# An antibody Fv against a BON domain-containing protein

Our starting design is an antibody Fv, with its heavy and light chains seated against a BON domain-containing protein from Pirellulaceae. Every structure and outcome here comes from a prediction model, so real binding may differ.

The target: MIPNPTIDDICRKIETSVQRVASITELRCTNEDGKFVLHGRASSREEALLAGVAARLVPGVQTISSELKVSRS

The starting design: VH: QVQLQQPGAELVKPGASVKMSCKASGYTFTKGYITWVKQRPGQGLEWIGDIDPSDGETNYNEKFKSKATLTVDTSSSTAYMQLRSLTSEDSAVYYCARQEGYDIYDPGGYKYWGQGTSVTVSS VL: DIVLTQSPVSLAVSLGQRATISCRASESLLGIFYNDLYWYQQKPGQAPKLLIYRASNLQSGIPARFSGSGSRTDFTLTIHPVEADDVATYYCQQDFRGPITFGGGTKLEIK

Modelled complex:
């Protein structure tokens, strides 16, 4: 099976865009059932929300699902 | 339709432990945190902590760290809370609730609740 | 911890009138995008029911006579007109910063 370069390129752009504005460790973008999904660890709720916004700034990304973990300690 | 099922009541002795369940249905169990809340008779609501079913990671209210242990069993779509060293102060209704992910388009808050487990600690 | 102080502790309101319930936070709940404050209704023997999310947004399936307002530290739940079905205890809750905390509750009765 050959990877889909367009999906991988968009995920790479999503990860770059998110890293620019939010402190997310173990950040990884996947495409699951045709939807882009963010994974990783946010240090706060605000960082997780910023990640979602930054991902949507990437051209071609209209929706994104967030599976980020958020510390509450 | 999302449902969280809890047993209705538990009668336990001081000093013992109790483990109560929260069985989820109607959604992908590993997507979204399960939250636990305590309510003593005639009193308000206290957040105990939450657990991510995908890997079992927890956040605890410091007040409850030595009292409660949160676990999950993904094969049965069930979250558990164990309370140890029970005293009369632990007599309360314990709710589980479901939290969705963190996104600006998700409503937030706890839309889905179990009906609560009433724990009575009696000598 | 963020302390949420509700007032009054209880109130009695005539059918058809306005009920106003206050929640004051010990620190601002305003994030970059919204205030992270929620309102719940709880009737005896039942789990809490979400009414208002993010301070001012009406949850799906909740009557429009419920509304939320306020920002930062001062928030208000308004019920107008009050109906008999509204007899309950009301709680505010924050999720701005852990640990998650609730207000002490406000009991609404019909006079």
């Amino acid at each position: 099976m050959i990877p889909n370069p367009t999906i991988d390129d968009i995920c790479r752009k999503i990860e770059t865009s998110v890293q620019r504005v939010a402190s997310i460790t173990e950040l990884r973008c996947t495409n699951e059932d045709g939807k882009f999904v963010l994974h990783g660890r946010a240090s706060s709720r605000e960082e997780a929300l910023l990640a979602g916004v930054a991902a949507r700034l990437v051209p071609g990304v209209q929706t994104i699902s967030s599976e980020l973990k958020v510390s509450r300690s | 339709q999302v449902q969280l099922q809890q047993p209705g009541a538990e009668l336990v002795k001081p000093g013992a432990s109790v483990k109560m369940s929260c069985k989820a249905s109607g959604y992908t169990f590993t997507k979204g945190y399960i939250t636990w809340v305590k309510q003593r008779p005639g009193q308000g609501l206290e957040w105990i902590g939450d657990i991510d079913p995908s890997d079992g990671e927890t956040n605890y209210n410091e007040k409850f760290k030595s009292k409660a242990t949160l676990t999950v069993d993904t094969s049965s779509s069930t979250a558990y809370m164990q309370l140890r060293s029970l005293t009369s102060e632990d007599s309360a209704v314990y709710y589980c609730a479901r939290q969705e992910g963190y996104d600006i388009y998700d409503p937030g808050g706890y839309k889905y609740w179990g009906q609560g487990t009433s724990v009575t600690v009696s000598s | 911890d963020i302390v949420l102080t509700q007032s009054p502790v209880s109130l009695a309101v005539s059918l058809g009138q306005r009920a106003t319930i206050s929640c004051r936070a010990s620190e601002s709940l305003l994030g970059i995008f919204y205030n992270d404050l929620y309102w719940y209704q709880q009737k005896p023997g039942q789990a809490p029911k979400l009414l208002i999310y993010r301070a001012s947004n009406l949850q799906s399936g909740i009557p429009a006579r419920f509304s939320g307002s306020g920002s930062r530290t001062d928030f208000t739940l308004t019920i107008h007109p009050v109906e008999a079905d509204d007899v309950a205890t009301y709680y505010c809750q924050q999720d701005f910063r852990g640990p998650i905390t609730f207000g002490g509750g406000t009991k609404l009765e019909i006079k």

Numbering runs sequentially along each chain, without an antibody scheme.

Light-chain CDR1 and heavy-chain CDR3 cover a helical face of the target, with hydrophobic Leu49, Leu50 and Val53 between Arg45 and Arg56. Heavy-chain CDR2 brings acidic side chains to the target's loop residues Arg41 and Lys69, while the target's Arg72 sits between our two chains. We compare each mutant with the parent, meaning the best design so far.

## Aspartate in place of light-chain Phe33, glutamine in place of light-chain Gly98

This mutant is predicted to be a far weaker binder than the parent. Phe33 rests on the target's Leu49, Leu50 and Val53, while Gly98 only grazes its Arg72. The mutant has no reliable pose. A charge on that hydrophobic patch is plausibly costly, though glutamine may contribute too.

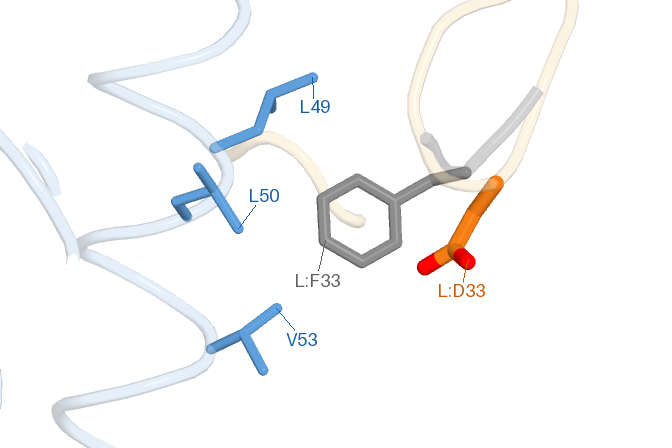
Aspartate in place of light-chain Phe33, overlaid on the parent's pose by target Leu49, Leu50 and Val53, with the old side chain gray, the new orange and the target blue. These views use one predicted model apiece and draw its polar contacts as dashes; the text counts only contacts that most of the models share.

## Serine in place of heavy-chain Tyr33, proline in place of light-chain Tyr38

What these replacements do to predicted binding is weaken it. Heavy-chain Tyr33 brushes the target's Lys69 and Val70, and light-chain Tyr38 its Arg45. Such light contacts explain little, and the mutant's placement is uncertain. Losing aromatic bulk or constraining a backbone with proline might unsettle the binding site.

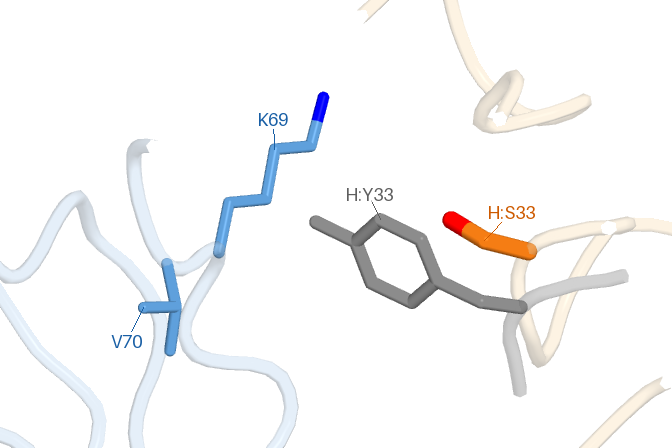
Serine in place of heavy-chain Tyr33, with target Lys69 and Val70.

## Tyrosine in place of heavy-chain Asn59

This mutant is expected to bind more weakly than its parent. Asn59 lies against the target's Arg72 and hydrogen-bonds to its backbone. With tyrosine, the model finds no dependable pose, suggesting that a large ring cannot stand in for the compact amide.

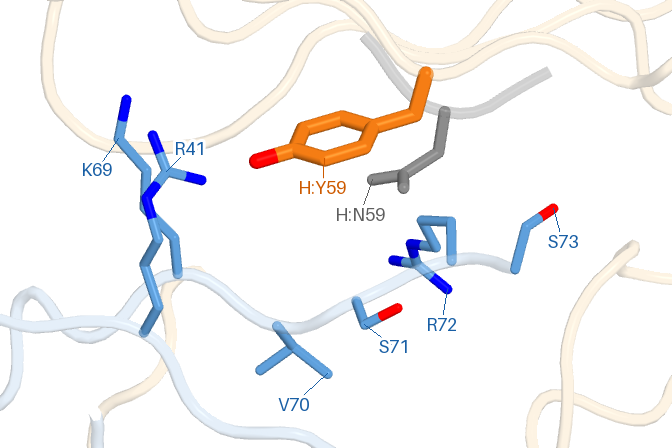
Tyrosine in place of heavy-chain Asn59, with target Arg41 and Lys69 through Ser73.

## Threonine in place of heavy-chain Ser54

In sum, the prediction is a neutral change. Serine hydrogen-bonds to the target's Lys69; threonine makes no lasting contact. Elsewhere, heavy-chain Asn59 gains a hydrogen bond to the backbone of target Val70, and heavy-chain Lys31 loses its salt bridge to target Glu32. The serine's bond appears dispensable, and we keep the parent.

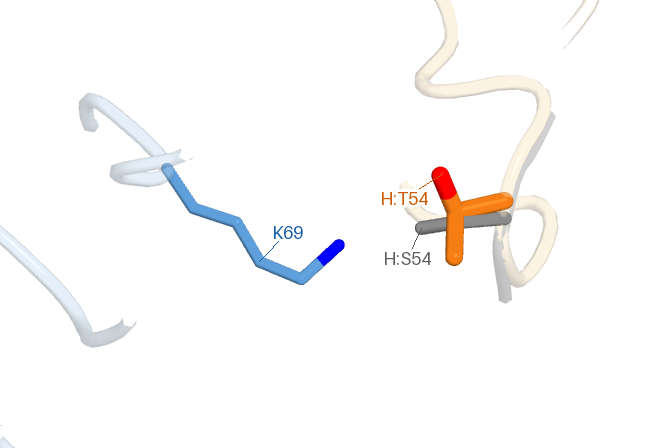
Threonine in place of heavy-chain Ser54, with target Lys69.

## Alanine in place of light-chain Gly31, tryptophan in place of light-chain Asp95

Swapped into the parent, these replacements impair predicted binding. Gly31 skims the target's Glu46, and Asp95 forms a salt bridge with its Arg72. Tryptophan cannot supply that charge pairing, but with two replacements and no trustworthy pose, we cannot assign the blame.

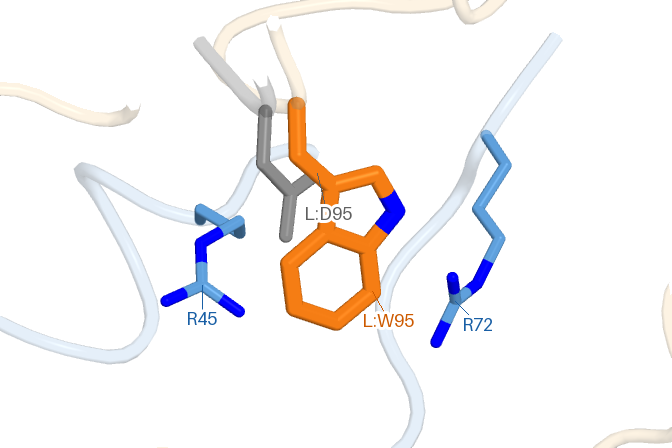
Tryptophan in place of light-chain Asp95, with target Arg45 and Arg72.

## Phenylalanine in place of heavy-chain Tyr105

Toward the target, this mutant is predicted to be neither stronger nor weaker. Tyrosine leans on the target's Arg56; without the hydroxyl, the ring also reaches Leu49, Gly52 and Val53. Meanwhile, heavy-chain Gln99 loses its hydrogen bond to target Arg72, and other CDR3 contacts shift. Gains and losses may cancel, and the parent stays.

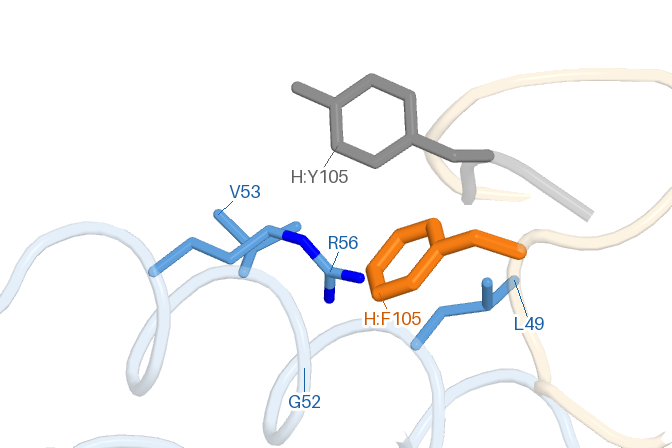
Phenylalanine in place of heavy-chain Tyr105, with target Leu49, Gly52, Val53 and Arg56.

## Aspartate in place of heavy-chain Glu57, phenylalanine in place of heavy-chain Tyr105

The effect on modelled binding is to strengthen it. The shorter acid keeps the salt bridge to the target's Arg41 and now also rests against its Lys69. Phenylalanine again spreads across the helical face. Since it was neutral alone, we infer that the gain needs aspartate, by itself or in combination. This mutant becomes the parent.

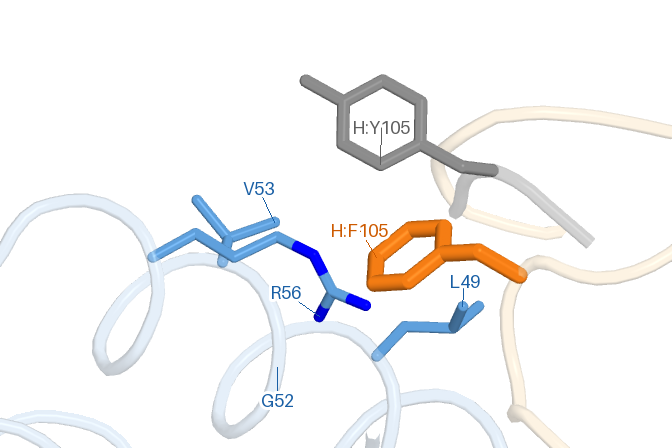
Phenylalanine in place of heavy-chain Tyr105 in the double mutant, with target Leu49, Gly52, Val53 and Arg56.

## Tyrosines in place of heavy-chain Asp57 and Asn59

Against our new parent, this mutant is a far weaker binder in the model. Asp57 pairs with the target's Arg41, and Asn59 bonds to the backbone of its Arg72. No convincing pose remains. Tyrosine at 59 already hurt alone, and removing the neighboring charge probably compounds the damage.

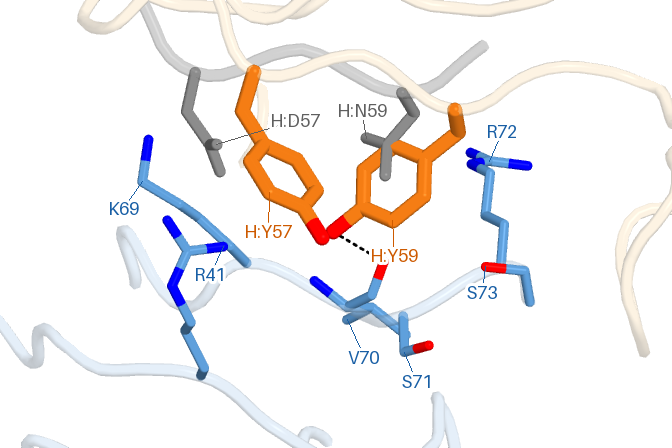
Tyrosines in place of heavy-chain Asp57 and Asn59, with target Arg41 and Lys69 through Ser73.

## Asparagine in place of heavy-chain Ser54, serine in place of heavy-chain Asp103

The predicted result is a setback. Ser54 hardly reaches the target's Lys69 in this parent, and asparagine finds no stable partner. At 103, serine keeps the hydrogen bond to the backbone of target Ser66 but gives up the salt bridge to target Arg56. That is a likely cost, although heavy-chain Lys31 also loses its pairing with target Glu32.

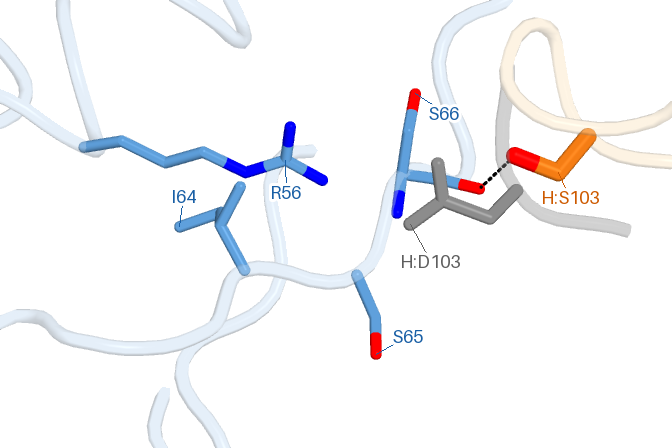
Serine in place of heavy-chain Asp103, with target Arg56, Ile64, Ser65 and Ser66.

## Glutamate in place of heavy-chain Asp57, histidine in place of heavy-chain Asn59

Introduced into the parent, this pair sharply impairs computed binding. We can no longer place the Fv reliably, so the contacts with target Arg41, Lys69 and Arg72 are in doubt. Glutamate worked at 57 in the starting design, which throws suspicion on histidine, another ring at 59.

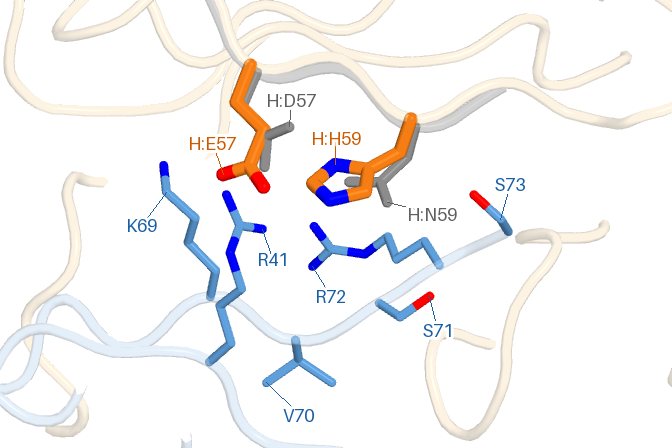
Glutamate in place of heavy-chain Asp57 and histidine in place of Asn59, overlaid on the parent's pose by target Arg41 and Lys69 through Ser73.

## Threonine in place of light-chain Phe33

Here we have a far weaker predicted binder. The parent's ring covers the target's Leu49 and Val53, and with threonine the pose becomes uncertain. Even an uncharged replacement does badly, so this patch seems to need a large hydrophobic side chain.

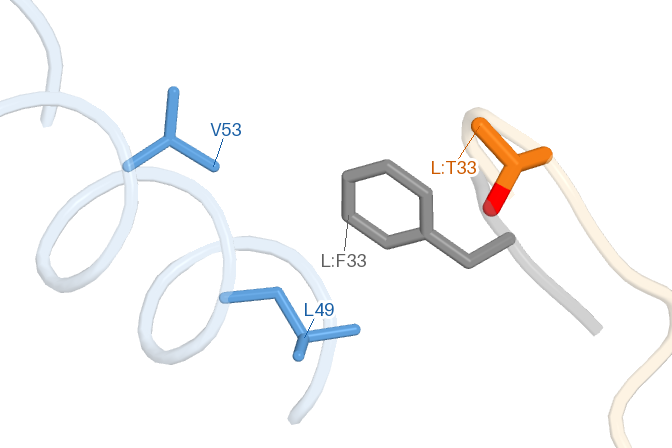
Threonine in place of light-chain Phe33, with target Leu49 and Val53.

## Phenylalanine in place of heavy-chain Tyr33, glutamate in place of light-chain Asp36

Together, these replacements weaken binding in the prediction. Phenylalanine sits more fully against the target's Lys69, and glutamate preserves the salt bridge to its Arg45. However, light-chain Tyr34 loses its hydrogen bond to that arginine. The longer acid may disturb the local fit, though we cannot separate that from the missing hydroxyl.

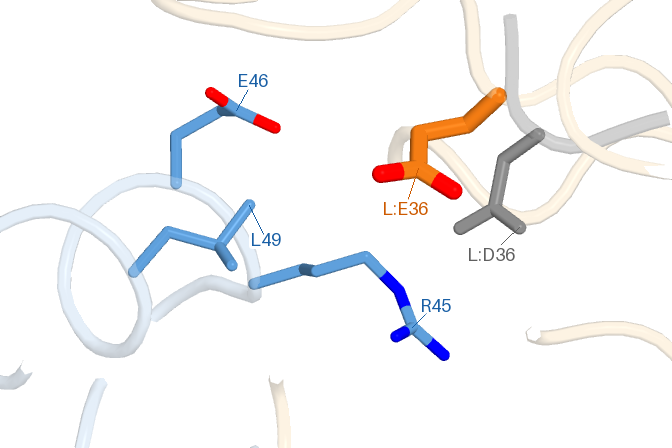
Glutamate in place of light-chain Asp36, with target Arg45, Glu46 and Leu49.

## Phenylalanine in place of heavy-chain Asp52, tyrosine in place of light-chain Phe96

This mutant is expected to bind more strongly than the parent. Position 52 trades a salt bridge with the target's Lys69 for packing against its Glu67 and Lys69. Heavy-chain Tyr33 and Asp55 also settle against that lysine, and Tyr33 hydrogen-bonds to the backbone of target Val70. Light-chain 96, previously just brushing target Glu46, now brushes Arg45 too. Enclosing the lysine's hydrocarbon stem may explain the gain, but neither replacement is tested alone. We carry both forward.

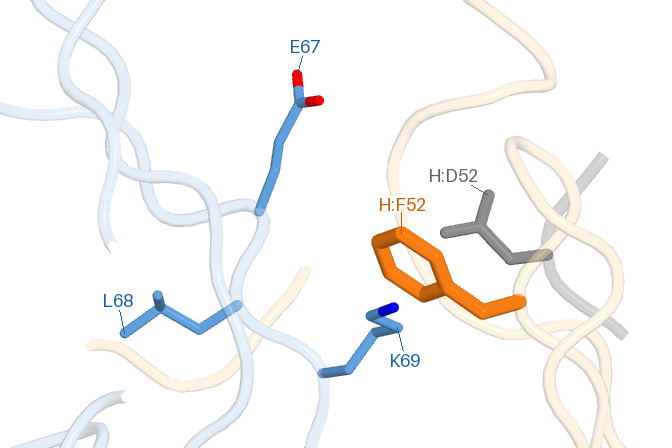
Phenylalanine in place of heavy-chain Asp52, with target Glu67, Leu68 and Lys69.

## Alanine in place of heavy-chain Pro53

The computed verdict is an improvement. Neither residue makes a sustained contact with the target, so contacts do not explain it. Perhaps releasing proline's constraint helps CDR2 settle. This is our new parent.

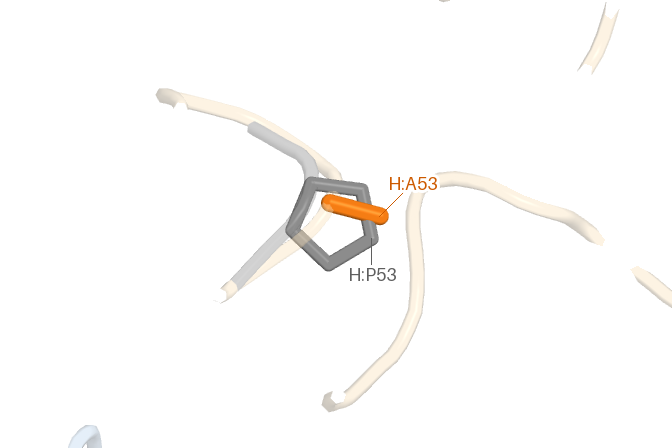
Alanine in place of heavy-chain Pro53, with no target residue near enough to draw.

## Alanine in place of light-chain Gly31

Placed in the parent, this replacement impairs predicted binding. Glycine grazes the target's Glu46, while alanine grazes its Leu49. Heavy-chain Phe105 loses its packing on target Leu49 and Val53, and heavy-chain Ile104 loses its backbone hydrogen bond with target Ser66. The added methyl may shift how the Fv sits, so we keep glycine.

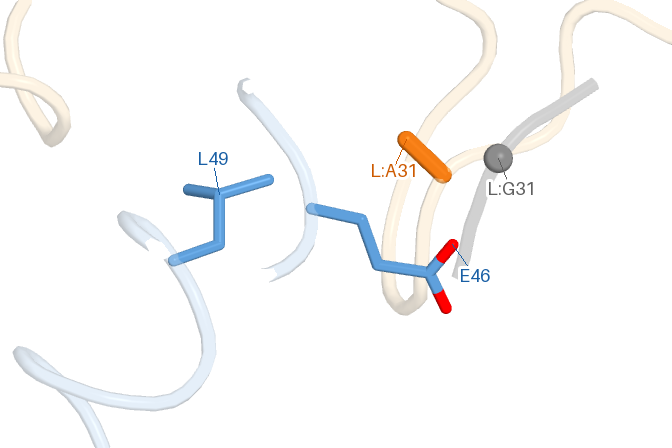
Alanine in place of light-chain Gly31, with target Glu46 and Leu49.

## What this target wants from a binder

Our best design carries heavy-chain Phe52, Ala53, Asp57 and Phe105, with light-chain Tyr96. It has a confidently modelled interface and is predicted to bind far better than the start.

Its sequence: VH: QVQLQQPGAELVKPGASVKMSCKASGYTFTKGYITWVKQRPGQGLEWIGDIFASDGDTNYNEKFKSKATLTVDTSSSTAYMQLRSLTSEDSAVYYCARQEGYDIFDPGGYKYWGQGTSVTVSS VL: DIVLTQSPVSLAVSLGQRATISCRASESLLGIFYNDLYWYQQKPGQAPKLLIYRASNLQSGIPARFSGSGSRTDFTLTIHPVEADDVATYYCQQDYRGPITFGGGTKLEIK

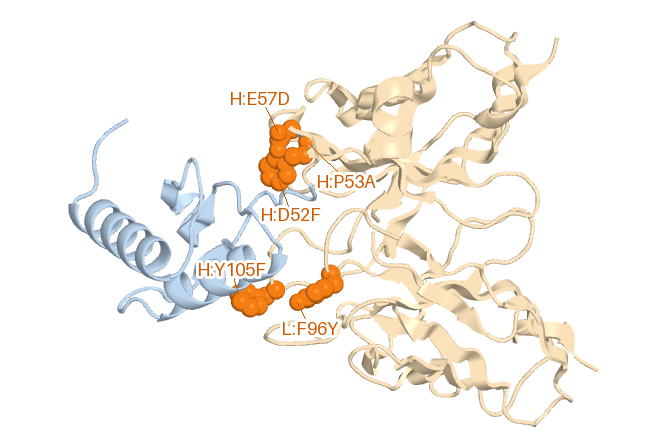
The final complex, with the target pale blue, the binder pale orange and side chains that differ from the start as orange spheres.

The predictions favor hydrophobic cover for the target's Leu49 and Val53, above all from light-chain Phe33, joined by heavy-chain Ile104 and Phe105.

They also favor acids facing the target's basic residues: heavy-chain Asp57 for Arg41, Asp55 for Lys69, Asp103 for Arg56 and Asp50 for Arg72, with light-chain Asp36 for Arg45 and Asp95 for both Arg45 and Arg72. Target Lys69 also accommodates aromatic neighbors at heavy-chain 33 and 52, and compact heavy-chain Asn59 suits the backbone at target Val70 and Arg72.

The models argue against small polar or charged residues at light-chain 33, rings at heavy-chain 59 and even a methyl at light-chain 31. More tentatively, they discourage removing the acids at heavy-chain 57 and 103 or light-chain 95.